# Designing an antibody Fv against a Thermocrinis PepSY domain-containing protein

Our target was a PepSY domain-containing protein from Thermocrinis.

Target sequence: MMSWMLGMLIVGYALASDTCTGVISAEDAIRYARQYVGEVKSVHLSKNRHGECYYRVRGTEGSAVVDARDGKLLRFYRKR

Starting Fv, numbered sequentially along each chain: VH: EVQLVESGGGLIQPGGSLRLSCAASGLTIRDYAMSWVRQAPGKGLEWVSVLHASGSTYYAGSVKGRFTISRDNSKNTLYLQMNSLRAEDTAVYYCARLKGVRGLDVWGQGTTVTVSS VL: DIQMTQSPSSLSASVGDRVTITCRASQSIGDYLNWYQQKPGKAPKLLIYAASSLQSGVPSRFSGSGSGTDFTLTISSLQPEDFATYYCQQVDLSLTVTFGPGTKVDIK

Computed backbone of the complex, before any changes:
């Protein structure tokens, strides 16, 4: 019981170093993206190869990539 | 019913300062990009500034450094602080909701600013 | 830095006429182009967005076309309430805006 809990804790520390911190909420990311993508279908928090966190928001009029710290639009892909 | 109502216009001397207000009802201004647009007497529309839902701000070159767009979410009110006013700032000032790239779909009635000696 | 031009600067037309107004951007703006109507003493009203999409509540005699640099607003049969000034407007992804100089449509 105790030994596998310590193993999970070590793995947890490694995974925690890869998480995004200091980010805006998913609700805020949706609010900021809605004016580009229309009705929101999904939101996903990711990290790029430079360690920069972003939200990808998909909607009825396209998809947007917003900076996870300040919500600025980084990319917009209008749906044709 | 969605409404935007501007106030705070008036007569001011060059170099003076004035703050415009735009009270919103029927929409929550923090959820939208909000913009100021002005129109000098007998002239066309000139975009002035935008405040994003995120809080990011952008300004026309003619007003950058002199004007500041802001909002008070608890009062559902947009502001335009205008400093170092010039004669060419004389215009009707409209506030409007910018519905993203789909344009300015809600407008106020405008408030008049006259900058004259 | 985008310059917007409109042609003509003014025109006179009769009720029932087909009216065509053009707008030109100094560089490609895709379909990020909107049209507005403004009557004297009134705030502008959005007519067309995304170059060709009709705003809710706008009569079907208004239509828009174009992409890239060249855009057209058409009024298929001019009505008495259509005498106004018409503005095109580009919007970019930072939500900054540039208006065209306007086209005044007067009664003949």
């Amino acid at each position: 019981m105790m030994s596998w809990m310590l193993g999970m804790l070590i793995v947890g520390y490694a995974l925690a170093s890869d998480t995004c911190t200091g980010v805006i909420s998913a609700e805020d990311a949706i609010r900021y993206a809605r004016q580009y993508v229309g009705e929101v279908k999904s939101v996903h928090l990711s990290k790029n190869r430079h360690g920069e966190c972003y939200y990808r928001v998909r909607g009825t009029e396209g998809s947007a990539v917003v900076d996870a710290r300040d919500g600025k639009l980084l990319r917009f892909y209008r749906k044709r | 019913e969605v409404q935007l109502v501007e106030s705070g216009g008036g007569l001011i001397q060059p170099g003076g300062s004035l703050r415009l207000s735009c009270a919103a009802s029927g929409l929550t201004i923090r959820d939208y990009a909000m913009s100021w647009v002005r129109q000098a007497p007998g002239k066309g529309l000139e975009w002035v500034s935008v405040l994003h839902a995120s809080g990011s701000t952008y300004y026309a070159g003619s007003v950058k450094g002199r004007f500041t767009i802001s909002r008070d979410n608890s009062k559902n009110t947009l502001y335009l602080q205008m400093n170092s006013l010039r004669a060419e700032d004389t215009a009707v000032y409209y506030c409007a909701r910018l519905k993203g790239v789909r344009g300015l779909d809600v407008w106020g009635q405008g408030t008049t600013v006259t900058v004259s000696s | 830095d985008i310059q917007m031009t409109q042609s003509p600067s003014s025109l006179s037309a009769s009720v029932g006429d087909r009216v065509t107004i053009t707008c030109r951007a100094s560089q490609s703006i895709g379909d990020y182009l909107n049209w507005y109507q403004q009557k004297p003493g009134k705030a502008p009203k959005l007519l067309i967005y995304a170059a060709s999409s009709l705003q809710s509540g706008v009569p079907s005699r208004f239509s828009g076309s174009g992409s890239g640099t060249d855009f057209t607003l058409t009024i298929s049969s001019l009505q008495p309430e259509d005498f106004a000034t018409y503005y095109c407007q580009q919007v970019d992804l930072s939500l900054t805006v540039t208006f065209g100089p306007g086209t005044k449509v007067d009664i003949k």

All the structures and binding effects that follow were predicted by computer, and none was measured at the bench.

## 1. VH R30Q, VL D31E and VL L93M

With the starting design as the template, we began with three changes at once. VH R30 sat near the similarly charged target R31, and VL D31 formed a salt bridge with target R78. VL L93 rested against target L73 and F76, with a backbone hydrogen bond to target Y36.

The variant was predicted to bind far worse, and it could not be placed reliably on the target. Any of the three changes could have been responsible, and none was kept.

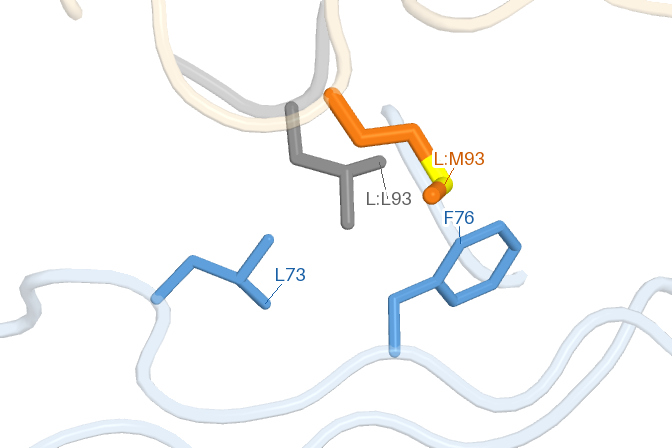
VL L93M near target L73 and F76, with the variant overlaid on the template's pose; the old side chain is gray, the new one orange and the target blue. Throughout, dashed lines are the polar contacts of just the one model drawn; the text goes by what most predictions agree on, which may be fewer bonds.

## 2. VH D31N

Next came VH D31N, in CDR-H1. The aspartate lay against target R31 and made a salt bridge with it.

This one change was predicted to destabilize the complex severely, leaving no dependable binding geometry. Asparagine is nearly the same shape as aspartate but has no charge, so the charge was probably what mattered. We kept the aspartate.

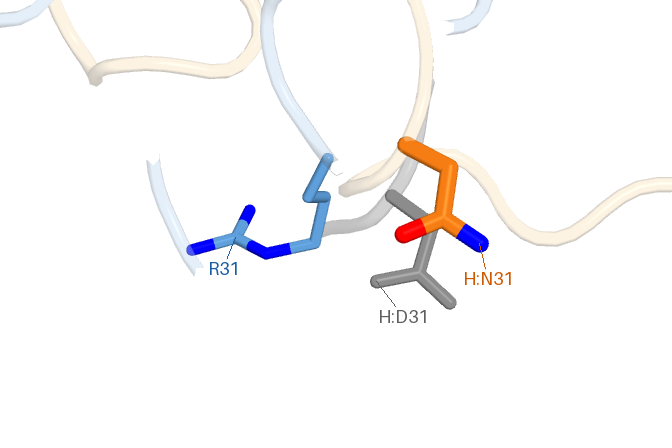
VH D31N beside target R31.

## 3. VH Y32F, VH A33K and VL L93R

Here, VH Y32 had only grazed target Q35, while VH A33 made a backbone hydrogen bond to that glutamine. VL L93 was the leucine contacting target Y36, L73 and F76.

Binding was predicted to be greatly impaired, and the arrangement of the complex became uncertain. Placing lysine and arginine against uncharged surfaces may have been costly, though we could not separate the changes. The template stayed as it was.

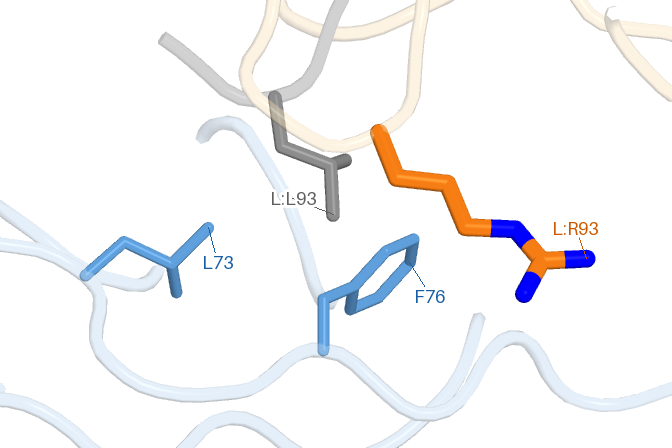
VL L93R with target L73 and F76, the variant superimposed on the template's pose.

## 4. VH R102E

Turning to CDR-H3, VH R102E reversed the charge of an arginine that formed a salt bridge with target E61.

The variant was predicted to bind much worse, with no trustworthy model of the interface. The likely reason is that an attraction had become a repulsion between two acids. The arginine stayed.

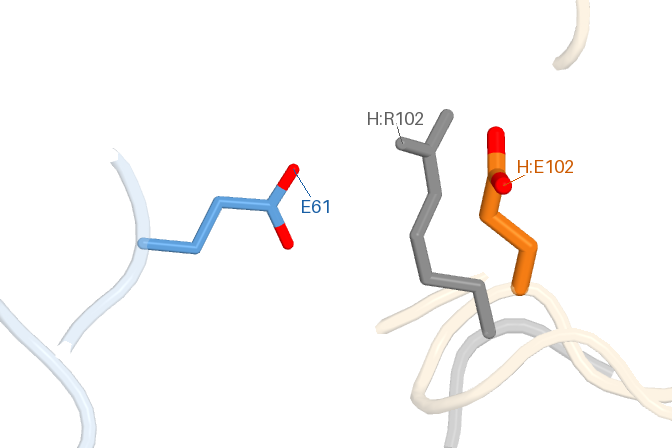
VH R102E and target E61, with the variant overlaid on the template's pose.

## 5. VH S54R

In CDR-H2, VH S54R replaced a small serine that leaned on target Y32, a helix residue.

The change was predicted to improve binding. The arginine kept that contact and reached on to target K72, while VH R102 settled against target E61. Its long side chain probably covered more of the helix and the nearby loop, where acidic target D70 may also have favored a positive charge. This variant became the template.

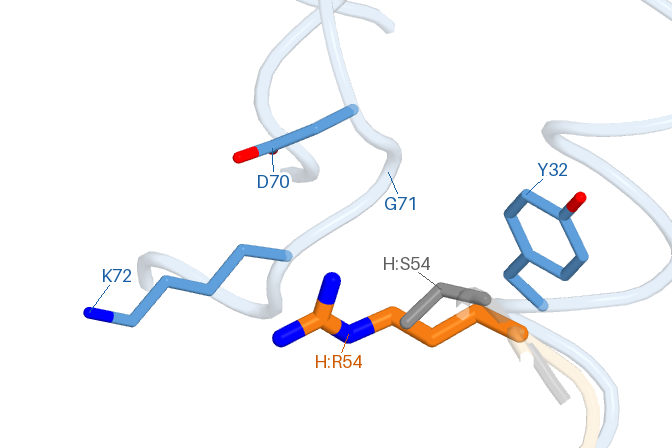
VH S54R among target Y32, D70, G71 and K72.

## 6. VH K99R

Back in CDR-H3, VH K99R exchanged one basic residue for another. The lysine had made only glancing contact with target Q35.

The variant was predicted to bind about as well as the template, although the arginine formed a salt bridge with target E61. Since VH R102 already paired with that glutamate, another partner perhaps added little. We did not adopt the change here.

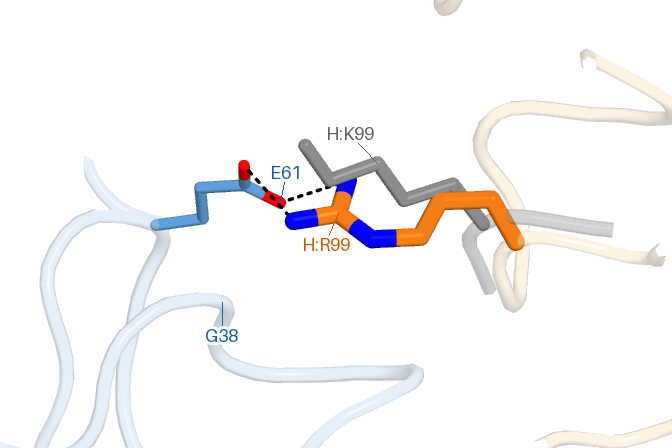
VH K99R with target G38 and E61.

## 7. VH G100S

One position along, VH G100S added a side chain to a glycine whose backbone was hydrogen-bonded to the backbone of target Q35.

This was predicted to destabilize the complex. The serine preserved that bond, added its own to the same backbone and touched target Y36, but VL Y32 lost contact with target R78. A small polar group may have been a poor match for this aromatic neighborhood. The template was retained.

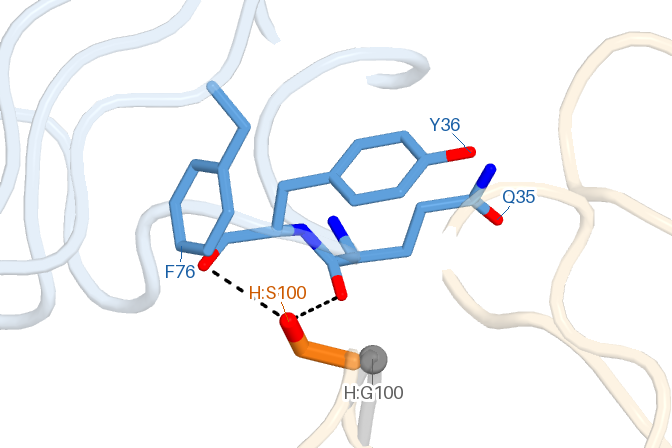
VH G100S beside target Q35, Y36 and F76.

## 8. VH Y32F, VH R54N and VL S53N

This variant touched three loops. VH Y32 had brushed target Q35, VH R54 lay across target Y32 and K72, and VL S53 had no lasting contact with the target.

The combination was predicted to bind worse and was set aside. VH F32 still only brushed target Q35, and VL N53 had no stable contact either. VH N54 kept target Y32 and hydrogen-bonded to the backbone of target G71, but no longer reached target K72. Losing the arginine was the likeliest cause, though it was not isolated here.

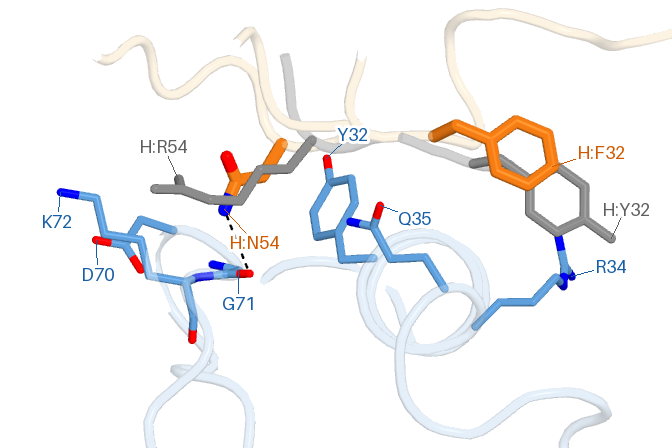
VH R54N and VH Y32F with target Y32, R34, Q35, D70, G71 and K72.

## 9. VH R54D

VH R54D then put a short acid in place of the arginine spanning target Y32 and K72.

A large loss of binding was predicted, and no clear docking position emerged. You might have expected an aspartate to pair with target K72, but target D70 lies in the same loop. Repulsion there, together with the shorter reach, could explain the result. We kept VH R54.

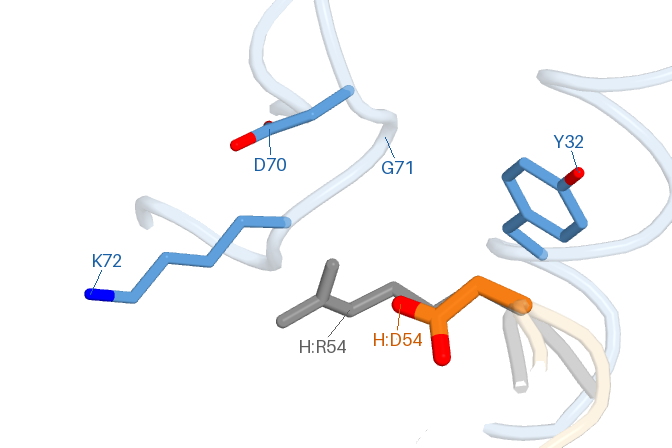
VH R54D near target Y32, D70, G71 and K72, with the variant superimposed on the template's pose.

## 10. VL Y32P, VL L93R and VL L95V

Now consider three changes confined to VL. VL Y32 had rested against target R78, VL L93 contacted target Y36, L73 and F76, and VL L95 lay against target Y36.

Together they were predicted to impair binding severely, and the Fv could not be positioned with any certainty. Proline may have distorted CDR-L1, arginine brought charge to a hydrophobic patch, and valine offered less reach. We could not apportion the loss, and none of the changes went forward.

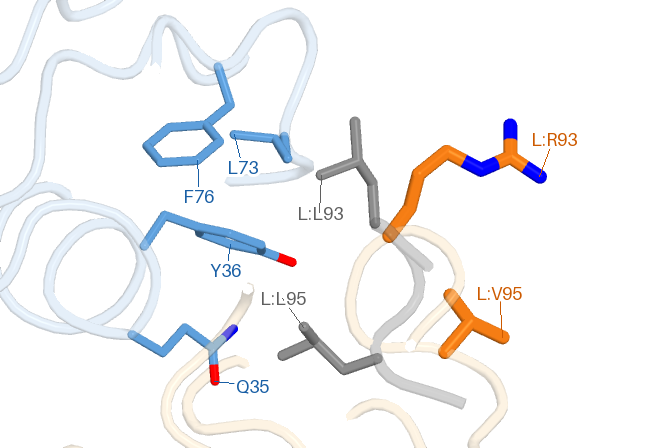
VL L93R and VL L95V with target Q35, Y36, L73 and F76, the variant overlaid on the template's pose.

## 11. VH Y32S

VH Y32S removed the aromatic ring from a residue that only skimmed target Q35.

The predicted stability of the complex was essentially unchanged. Serine made similarly faint contact with target Q35, suggesting that the ring had contributed little. The template remained the same.

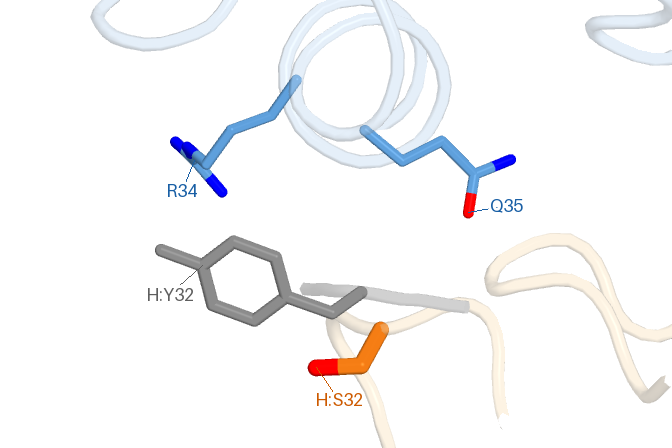
VH Y32S near target R34 and Q35.

## 12. VH V101D

VH V101D introduced an acid into CDR-H3, where the valine had lightly touched target Q35, F76 and R78.

The variant was predicted to bind worse. Yet the aspartate made a salt bridge with target R78 and lay against target F76, and VL A50 gained contact with target R78. Burying a charge beside an aromatic ring, with acidic target E61 nearby, may have cost more than the bridge returned. We kept the valine.

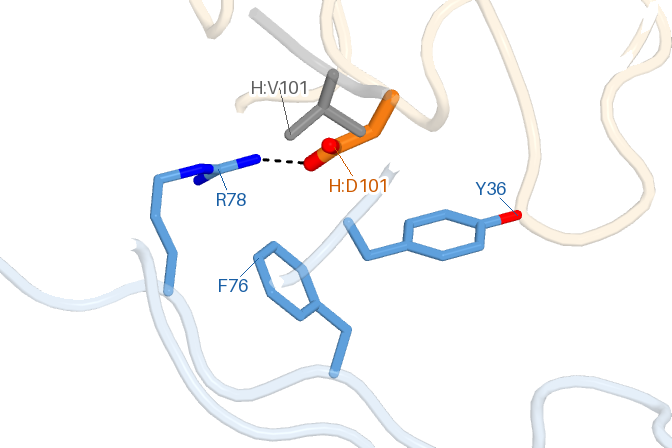
VH V101D with target Y36, F76 and R78.

## 13. VH Y32W, VH K99R and VH G100L

These three changes all bordered target Q35. VH Y32 and VH K99 had only grazed it, while VH G100 held it through a hydrogen bond between backbones.

The variant was predicted to bind far better, and it became the template. VH W32 lay against target R34 and Q35, and VH R99 formed a salt bridge with target E61. VH L100 kept the backbone bond and nestled against target Y36 and F76.

Nearby, VH A33 closed in on target Q35, and VH V101 on target E61 and R78. VL gave up some ground: VL Y32 left target R78, and VL L93 lost both target L73 and its bond to target Y36.

Leucine plausibly supplied a hydrophobic surface that glycine and serine could not. Still, it was never tested alone, and VH K99R, neutral by itself, might have helped in combination.

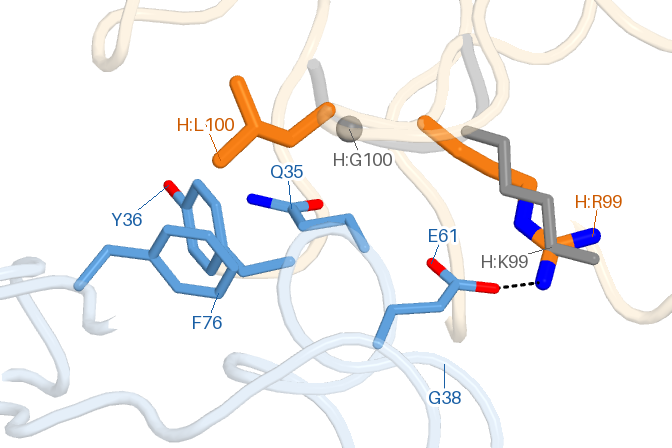
VH G100L and VH K99R among target Q35, Y36, G38, E61 and F76.

## 14. VL L93V

On this template, VL L93V shortened a CDR-L3 leucine that now leaned just on target F76.

Predicted binding hardly moved, although the valine made only faint contact with target Y36 and L73. With VH L100 also covering target F76, this position may have had little to carry. The leucine stayed.

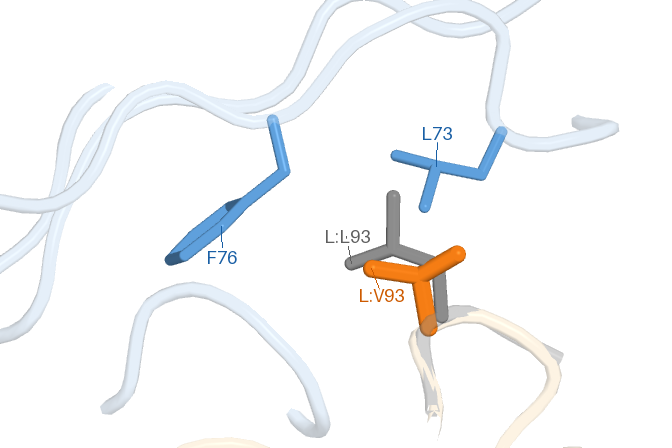
VL L93V beside target L73 and F76.

## 15. VH W32Y

VH W32Y restored the original tyrosine in place of the tryptophan lying against target R34 and Q35.

The complex was predicted to be about equally stable. The tyrosine kept the contact with target R34, though not the close fit to target Q35. This suggested that the gain in variant 13 came mainly from the CDR-H3 changes. The template kept its tryptophan.

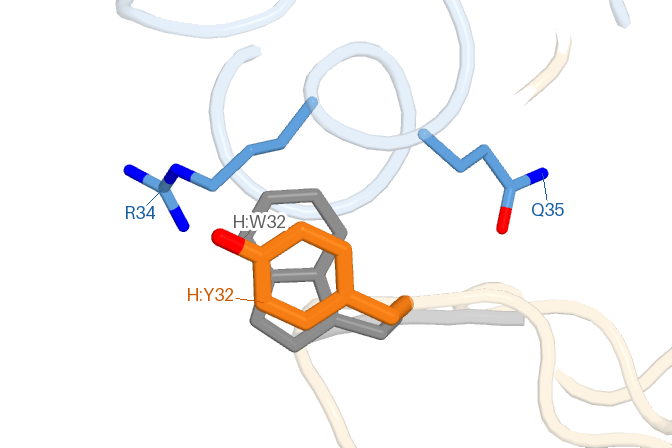
VH W32Y with target R34 and Q35.

## 16. VL L93W

VL L93W put a much larger ring system where the leucine met target F76.

This variant was predicted to bind much as the template did. The tryptophan spread over target L73, R75 and F76, but the wider contact brought no evident benefit. The position seemed tolerant of hydrophobic side chains of quite different sizes, and we left it as leucine.

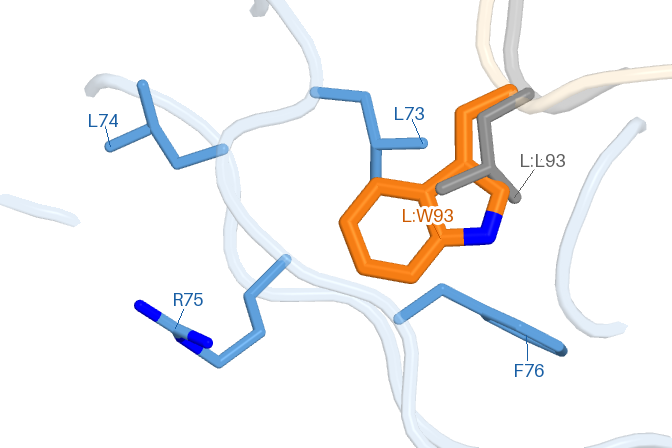
VL L93W alongside target L73, L74, R75 and F76.

## 17. VH V101A

VH V101A trimmed the valine that now sat against target E61, F76 and R78.

The change was predicted to leave binding about the same. Alanine still touched target E61 and F76 and made a backbone hydrogen bond to target R78, which VL A50 also contacted. Around target R31, the VH D31 salt bridge was lost, VH R30 gained a backbone hydrogen bond, and the positive VH R71 drew near. These shifts may have balanced out, and the template was unchanged.

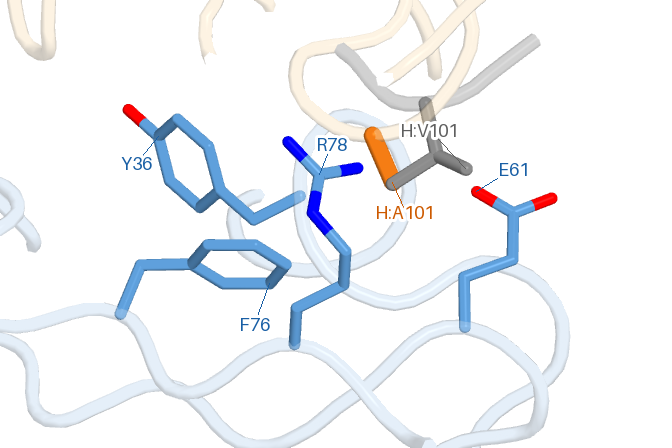
VH V101A with target Y36, E61, F76 and R78.

## 18. VH D31T

VH D31T replaced an aspartate that, in this template, lay against target R31 and formed salt bridges with both target R31 and R34.

The variant was predicted to bind worse. Threonine still touched target R31 and hydrogen-bonded to target R34, but the salt bridges were gone. As with asparagine, a neutral side chain apparently could not stand in for the acid, so we kept VH D31.

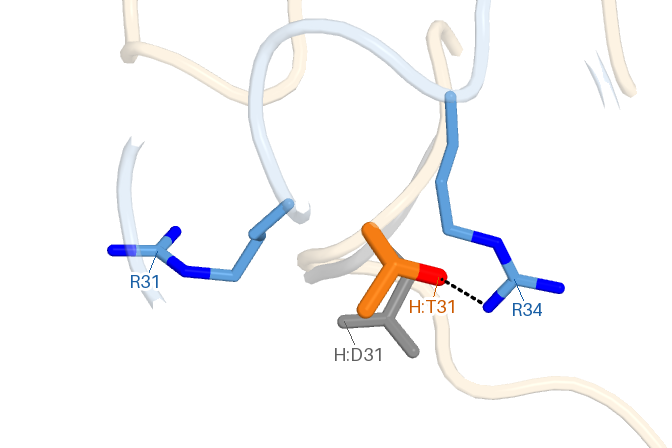
VH D31T beside target R31 and R34.

## What the predictions favored

The best design overall was variant 13, which carried VH Y32W, S54R, K99R and G100L. It was predicted to bind far better than the starting design, with an interface modelled at high confidence.

Final Fv: VH: EVQLVESGGGLIQPGGSLRLSCAASGLTIRDWAMSWVRQAPGKGLEWVSVLHARGSTYYAGSVKGRFTISRDNSKNTLYLQMNSLRAEDTAVYYCARLRLVRGLDVWGQGTTVTVSS VL: DIQMTQSPSSLSASVGDRVTITCRASQSIGDYLNWYQQKPGKAPKLLIYAASSLQSGVPSRFSGSGSGTDFTLTISSLQPEDFATYYCQQVDLSLTVTFGPGTKVDIK

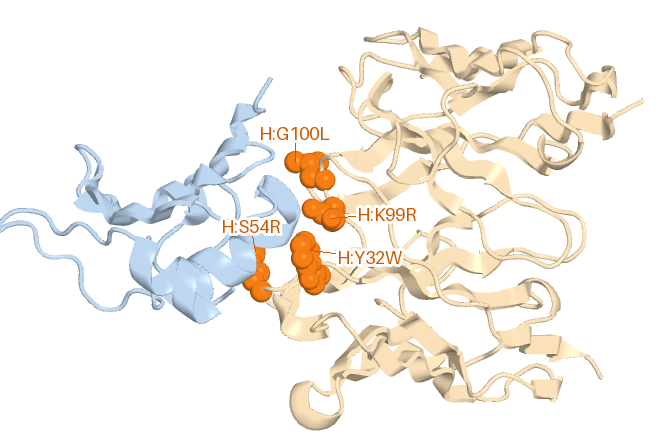
The whole final complex, with the target pale blue, the Fv pale orange and the side chains that differ from the start as orange spheres.

So what did this target want? At the center, the predictions favored backbone hydrogen bonds to target Q35, from VH A33, A53 and L100, with hydrophobic cover for target Y36 and F76. The best design supplied that cover through VH L100, VL L93 and VL L95.

Around the center, they favored an acid at VH 31 facing target R31 and R34, and arginine at VH 102, which had paired with target E61. VH R99 bridged to that glutamate in the final model, though it gave no gain alone. Arginine was also preferred at VH 54, where it reached from target Y32 to the loop spanning target D70 to K72. VL D31 paired with target R78, but its importance was never tested separately.

There was latitude at VH 32, at VL 93 among hydrophobic residues, and at VH 101 between valine and alanine. The predictions argued against neutralizing VH 31, placing serine at VH 100, or putting an acid at VH 54, 101 or 102. A new salt bridge or hydrogen bond was not enough on its own to improve predicted binding.